Designing an antibody against a Kocuria carbohydrate-binding module

The target is the glycosyl hydrolase family 98 putative carbohydrate-binding module domain-containing protein from Kocuria.

Target sequence: MEYNLSRKYKMFRASLGVDDSSADTTAQYDVRIYVDGVERYRDEVGFGEVKDIAVPVSGKLRLRIVATLVHSSGDSTLALGNARLEY

Starting Fv, with VH and VL each numbered sequentially: VH: EVQLVESGGGLVQPGGSLRLSCAASGFDFFNFRMHWVRQAPGKGLEWVASIKPSEGTIYYADSVKGRFTISADTSKNTAYLQMNSLRAEDTAVYYCARKGVFNALAYWGQGTLVTVSS VL: DIQMTQSPSSLSASVGDRVTITCRASQSISNRLAWYQQKPGKAPKLLIYSASRLQSGVPSRFSGSRSGTDFTLTISSLQPEDFATYYCQQGYSNIYTFGQGTKVEIK

All structures and binding outcomes here come from computation, not from experiments.

Step 1. VH K99N+F102S changes two CDR-H3 residues in the parent sequence, meaning the best design so far. K99 forms salt bridges with target D43 and E44, while F102 rests against target Q28, E44 and V70. The pair is predicted to weaken binding and is dropped. The model cannot place the variant reliably. Losing a positive charge, a large hydrophobic side chain or both may be responsible.

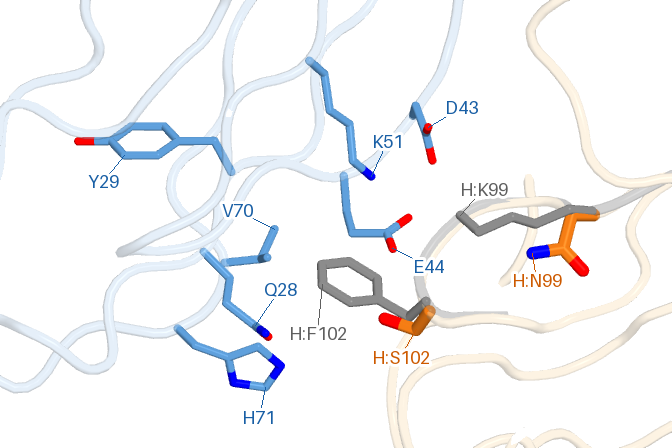
VH K99N+F102S overlaid on the parent's pose near target D43, E44 and V70, with old side chains gray, new ones orange and target residues blue. Throughout, dashed lines are the polar contacts of just the one model drawn; a bond that most other predictions lack is treated as absent in the text.

Step 2. VH V101Y+F102L replaces the valine lying against target R42 and D43, along with the phenylalanine beside target Q28, E44 and V70. Computed binding goes down, so the parent stays. No dependable pose emerges. Tyrosine may be too bulky at 101, though its effect cannot be separated from the leucine's.

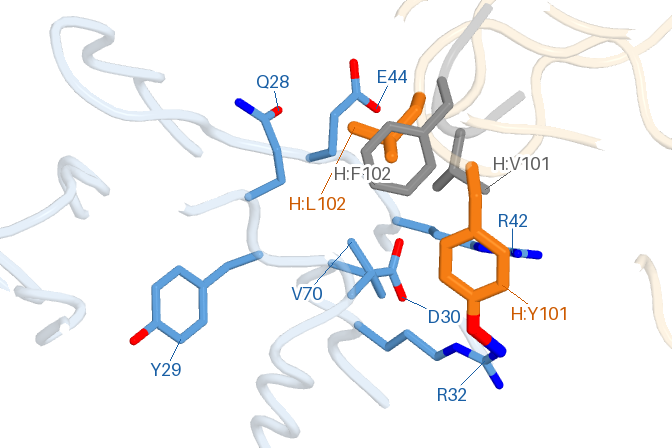
VH V101Y+F102L near target Q28, D30, R42, E44 and V70.

Step 3. VH F32I+V101T and VL R53H come together. VH F32 touches target Y41, R42 and D43, VH V101 touches R42 and D43, and VL R53 hydrogen-bonds to the target V70 backbone. The variant is more likely to bind, by the model, and becomes the parent sequence. The pose shifts: VH I32 lies against target E39, Y41 and R42, VH T101 hydrogen-bonds to target D30 and R42, and VL H53 keeps the backbone bond. VH D28 also gains a salt bridge with target R40 and a backbone hydrogen bond with E39. Threonine's hydroxyl plausibly suits its charged neighbors, but no single substitution can take the credit.

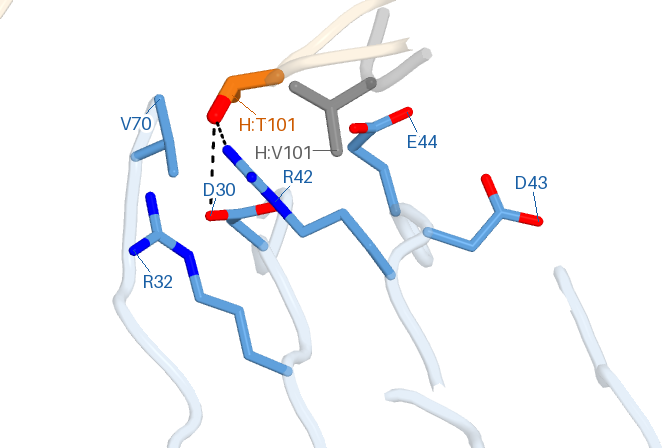
VH V101T with target D30, R42, D43 and E44.

Step 4. VH N31D alters a CDR-H1 residue that sits against target Y41 and hydrogen-bonds to the target A54 backbone. Computed binding falls sharply, and the asparagine stays. The variant has no trustworthy pose. Aspartate is similar in size, but it is charged and cannot donate a side-chain hydrogen bond, which probably makes it a poor neighbor for a backbone carbonyl.

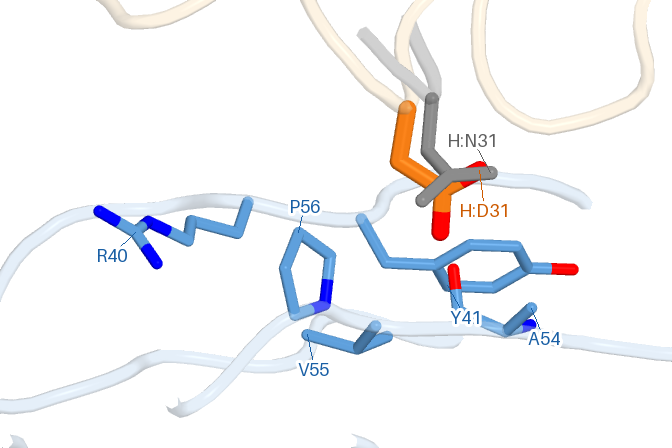
VH N31D beside target Y41 and A54.

Step 5. VH R98Y replaces an arginine that forms a salt bridge with target E39 while lying near the like charge of target R42. This is predicted to impair binding severely and is discarded. With no reliable pose to inspect, the simplest inference is that the salt bridge is worth more than the repulsion costs. Tyrosine might also disturb the base of CDR-H3.

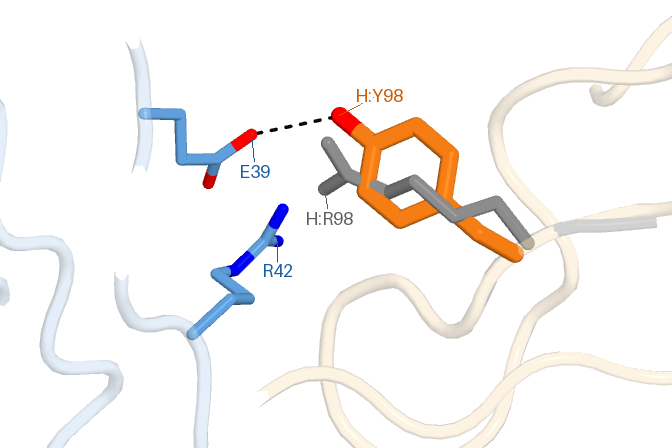
VH R98Y with target E39 and R42.

Step 6. VH N31L+T101R exchanges two polar residues: N31 bonds to the target A54 backbone, and T101 to target D30 and R42. By the model, the variant is far less likely to bind, so neither change is kept. Its placement is uncertain. Leucine offers no side-chain hydrogen bond, and arginine could crowd or repel target R42; either might explain the loss.

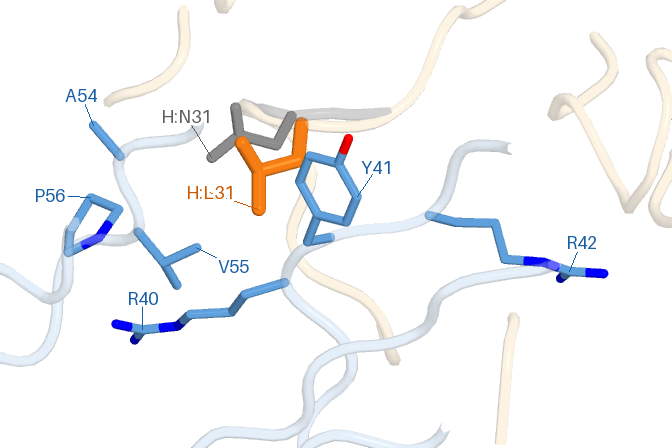
VH N31L overlaid on the parent's pose near target Y41 and A54.

Step 7. VH D28E and VL N31Y involve both chains. VH D28 pairs with target R40 and the E39 backbone, while VL N31 only grazes target Q28 and H71. Together they are predicted to improve binding, and both enter the parent sequence. VH E28 preserves the aspartate's interactions, VL Y31 settles against target H71, and VH F27 now contacts target E39. A longer acidic side chain and an aromatic partner for the histidine could each contribute.

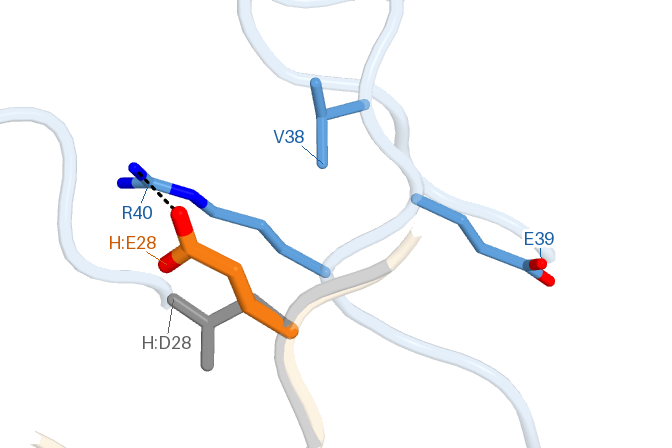
VH D28E with target V38, E39 and R40.

Step 8. VH F102M+N103K changes adjacent CDR-H3 residues. F102 contacts target Q28, E44, V70 and H71, with a backbone hydrogen bond to E44, which N103 only brushes. Computed binding goes up, and the pair is carried forward. M102 retains the contacts with Q28, E44 and V70, and K103 lies against E44. Elsewhere, VH N31 gains a backbone hydrogen bond with target R42, while VH T101 loses its bond to target D30. Flexible methionine may fit more easily, and lysine should suit the nearby acid.

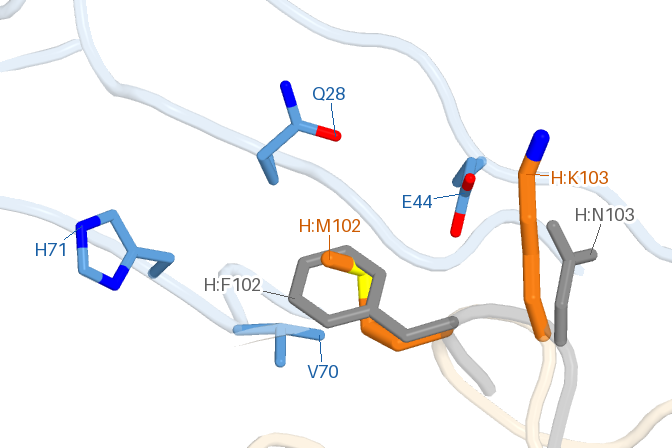
VH F102M+N103K with target Q28, E44, V70 and H71.

Step 9. VH I32L+M102F swaps two hydrophobic residues. I32 spans the target strand from E39 to R42, and M102 meets target Q28, E44 and V70. The combination is predicted to weaken binding greatly, leaving the parent unchanged. L32 no longer reaches E39, while F102 has the same partners as methionine. So small a change in contacts does not account for so large a drop.

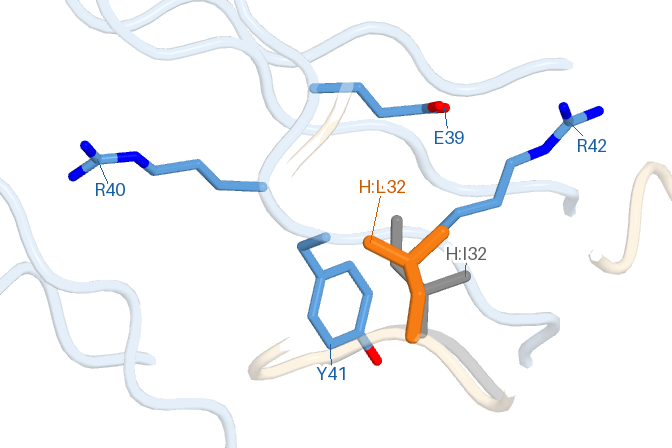
VH I32L along target E39, R40, Y41 and R42.

Step 10. VH F27L and VL Y31W replace the aromatic residues that touch target E39 and H71, respectively. The model rates this variant less likely to bind, and it is set aside. VL W31 adds contact with target Q28 and a hydrogen bond to H71, but VH L27 only skims target V38 and E39. The lost packing may outweigh those gains, although neither substitution is tested alone.

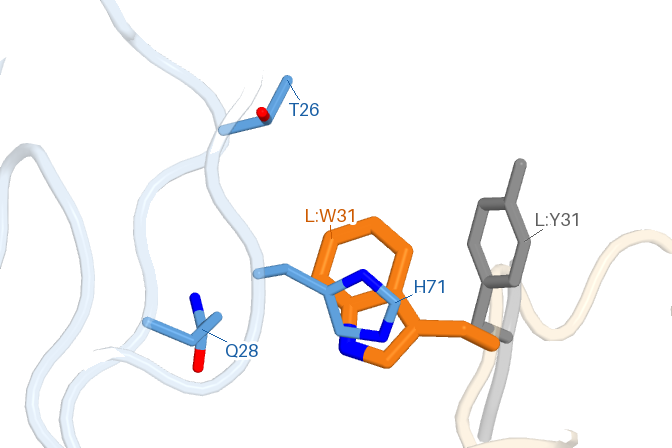
VL Y31W near target T26, Q28 and H71.

Step 11. VH M102F, on its own, puts phenylalanine back where methionine touches target Q28, E44 and V70. Computed binding goes down, so methionine remains. The ring regains contact with target H71 and the backbone hydrogen bond to E44, so the contacts do not explain the result. A rigid aromatic ring may simply fit less comfortably in this version of the loop.

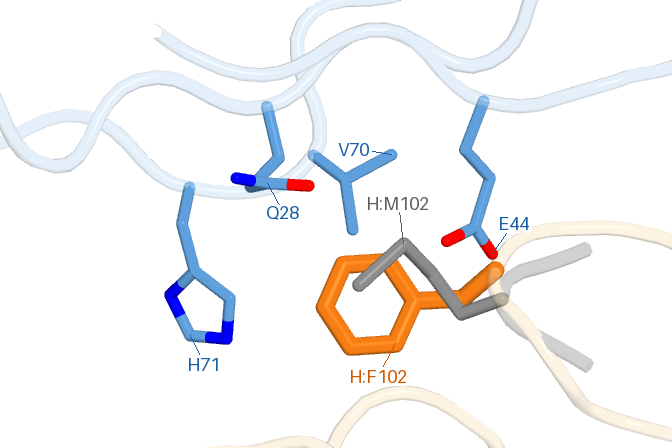
VH M102F with target Q28, E44, V70 and H71.

Step 12. VH K52M replaces the CDR-H2 lysine that forms a salt bridge with target D43. It is predicted to impair binding and is not adopted. Methionine makes only glancing contact with D43, and VH F30 loses touch with target P56. Since methionine is of similar length, the missing positive charge is the likely cause.

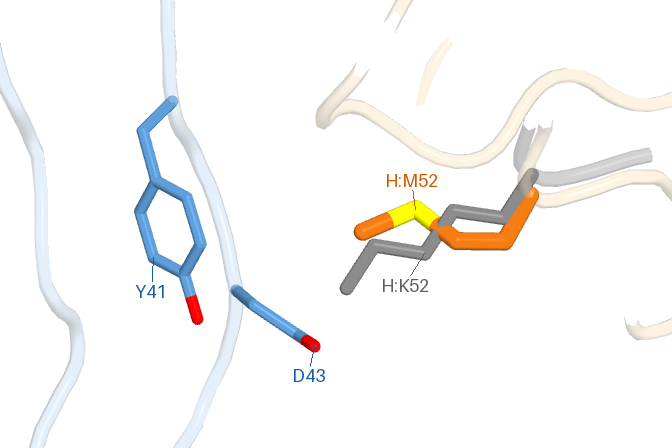
VH K52M near target Y41 and D43.

Step 13. VH I32L, by itself, changes the branching of the side chain lying along target E39 to R42. Computed binding declines, and isoleucine is retained. Leucine only brushes target R40 and R42. Although VH M102 gains a backbone bond to target E44, other contacts disappear: VH N31 with target R42, VH K103 with E44, and VL R32 with Q28. Isoleucine's branch near the backbone probably fits this strand better, consistent with step 9.

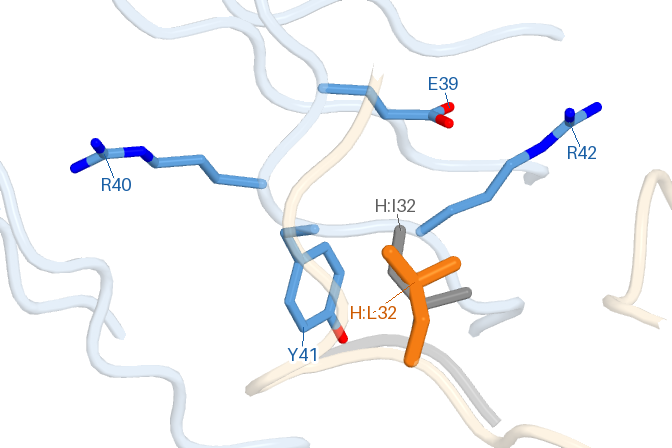
VH I32L beside target E39, R40, Y41 and R42.

Step 14. VH M102I puts a branched side chain where methionine contacts target Q28, E44 and V70. Predicted binding is essentially unchanged, and the parent stays. Isoleucine keeps E44 and V70 but gives up Q28. That suggests the Q28 contact is dispensable and that more than one medium-sized hydrophobic residue can serve here.

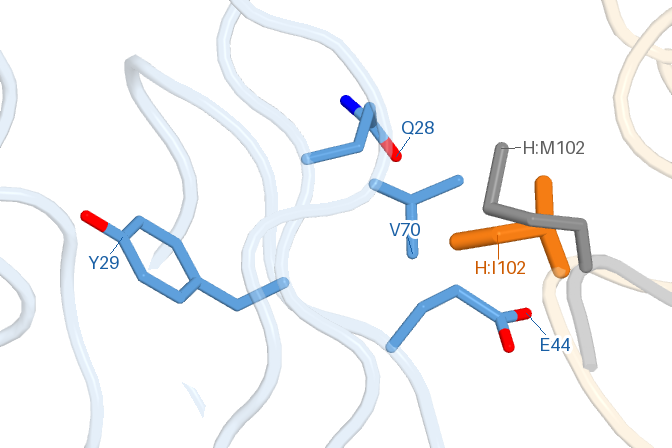
VH M102I with target Q28, E44 and V70.

Step 15. VH F30W+K52Y+G100T touches all three VH loops. F30 rests on target P56, K52 pairs with target D43, and G100 lies at the fringe of target R42. Computed binding drops steeply, and all three are discarded. The model finds no convincing pose. Losing the lysine's charge probably contributes, as in step 12, and threonine may strain a loop built around glycine.

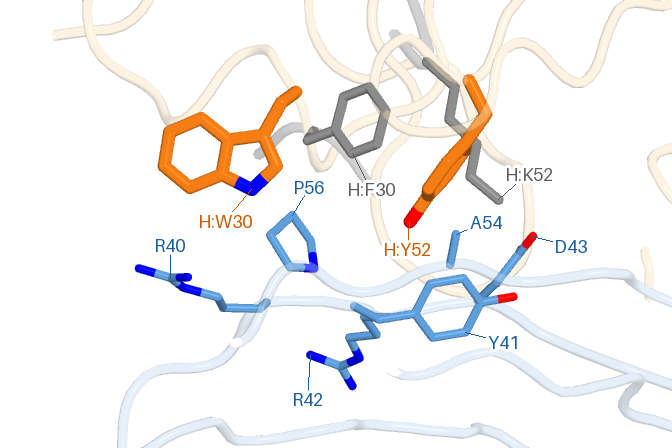
VH F30W+K52Y near target Y41, D43, A54 and P56.

Step 16. VL R32K replaces an arginine that hydrogen-bonds to target Q28 and forms a salt bridge with target E44. The substitution is predicted to strengthen binding and joins the parent sequence. Lysine makes no persistent target contact, so its own interactions do not explain the gain. VH K103 forms a salt bridge with E44 in the new model, so removing the arginine may ease crowding around that acid.

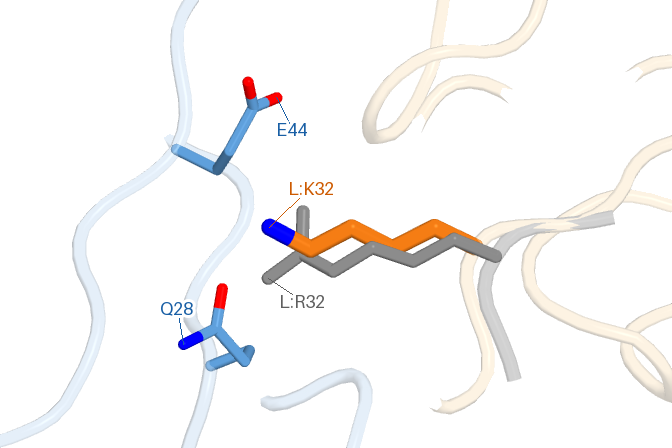
VL R32K near target Q28 and E44.

Step 17. VH F30W+N31G changes the residue resting on target P56 and its neighbor, which touches target Y41 and bonds to the A54 backbone. Computed binding holds about level, so the parent is kept. W30 stays against P56 and takes over the bond to A54, while G31 makes backbone hydrogen bonds with target R40 and R42. These replacements may explain why losing the asparagine is tolerated here, unlike in steps 4 and 6.

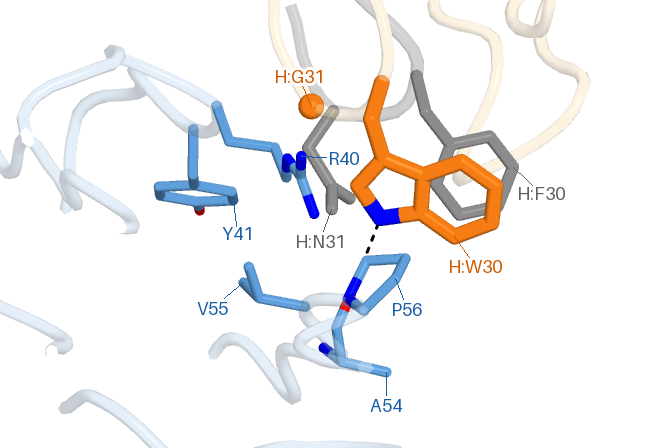
VH F30W+N31G with target R40, Y41, A54 and P56.

The best design is the one from step 16, carrying VH D28E+F32I+V101T+F102M+N103K and VL N31Y+R32K+R53H. It is predicted to bind far better than the starting Fv, with moderate confidence in the modelled interface.

Final sequence: VH: EVQLVESGGGLVQPGGSLRLSCAASGFEFFNIRMHWVRQAPGKGLEWVASIKPSEGTIYYADSVKGRFTISADTSKNTAYLQMNSLRAEDTAVYYCARKGTMKALAYWGQGTLVTVSS VL: DIQMTQSPSSLSASVGDRVTITCRASQSISYKLAWYQQKPGKAPKLLIYSASHLQSGVPSRFSGSRSGTDFTLTISSLQPEDFATYYCQQGYSNIYTFGQGTKVEIK

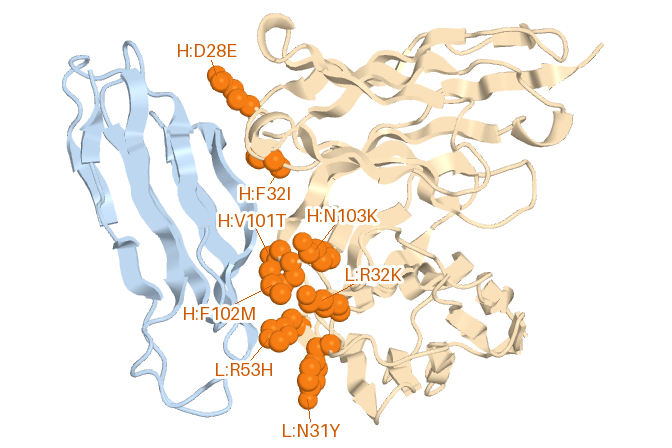
The final complex, with the target pale blue, the binder pale orange and side chains that differ from the start as orange spheres.

The predictions favor a binder that lays CDR-H1 along the target strand from E39 to R42 and matches the charges around it. That means an acid at VH 28 for target R40, and positive residues for the target's acids: VH R98 for E39, VH K52 for D43, and VH K99 and K103 for E44. Single substitutions support R98 and K52, while evidence for the others comes from combined changes.

Shape matters too. The models prefer isoleucine at VH 32 and methionine or isoleucine at VH 102, against target E44 and V70. The best design also has small, polar threonine at VH 101 between target D30 and R42, aromatic residues at VH 27, VH 30 and VL 31 against target E39, P56 and H71, and VL H53 bonded to the V70 backbone. A hydrogen bond to the target A54 backbone appears worth keeping, whether from VH N31 or from W30 paired with G31.

The predictions argue against aspartate at VH 31, leucine at VH 32, phenylalanine at VH 102 in the final loop, and removing the charge at VH 52 or 98. Bulky residues at VH 101 are suspect, though tried only in combination. Extra contacts are no guarantee either: at VL 32, the model prefers a lysine with no lasting hold on the target to an arginine that binds it directly.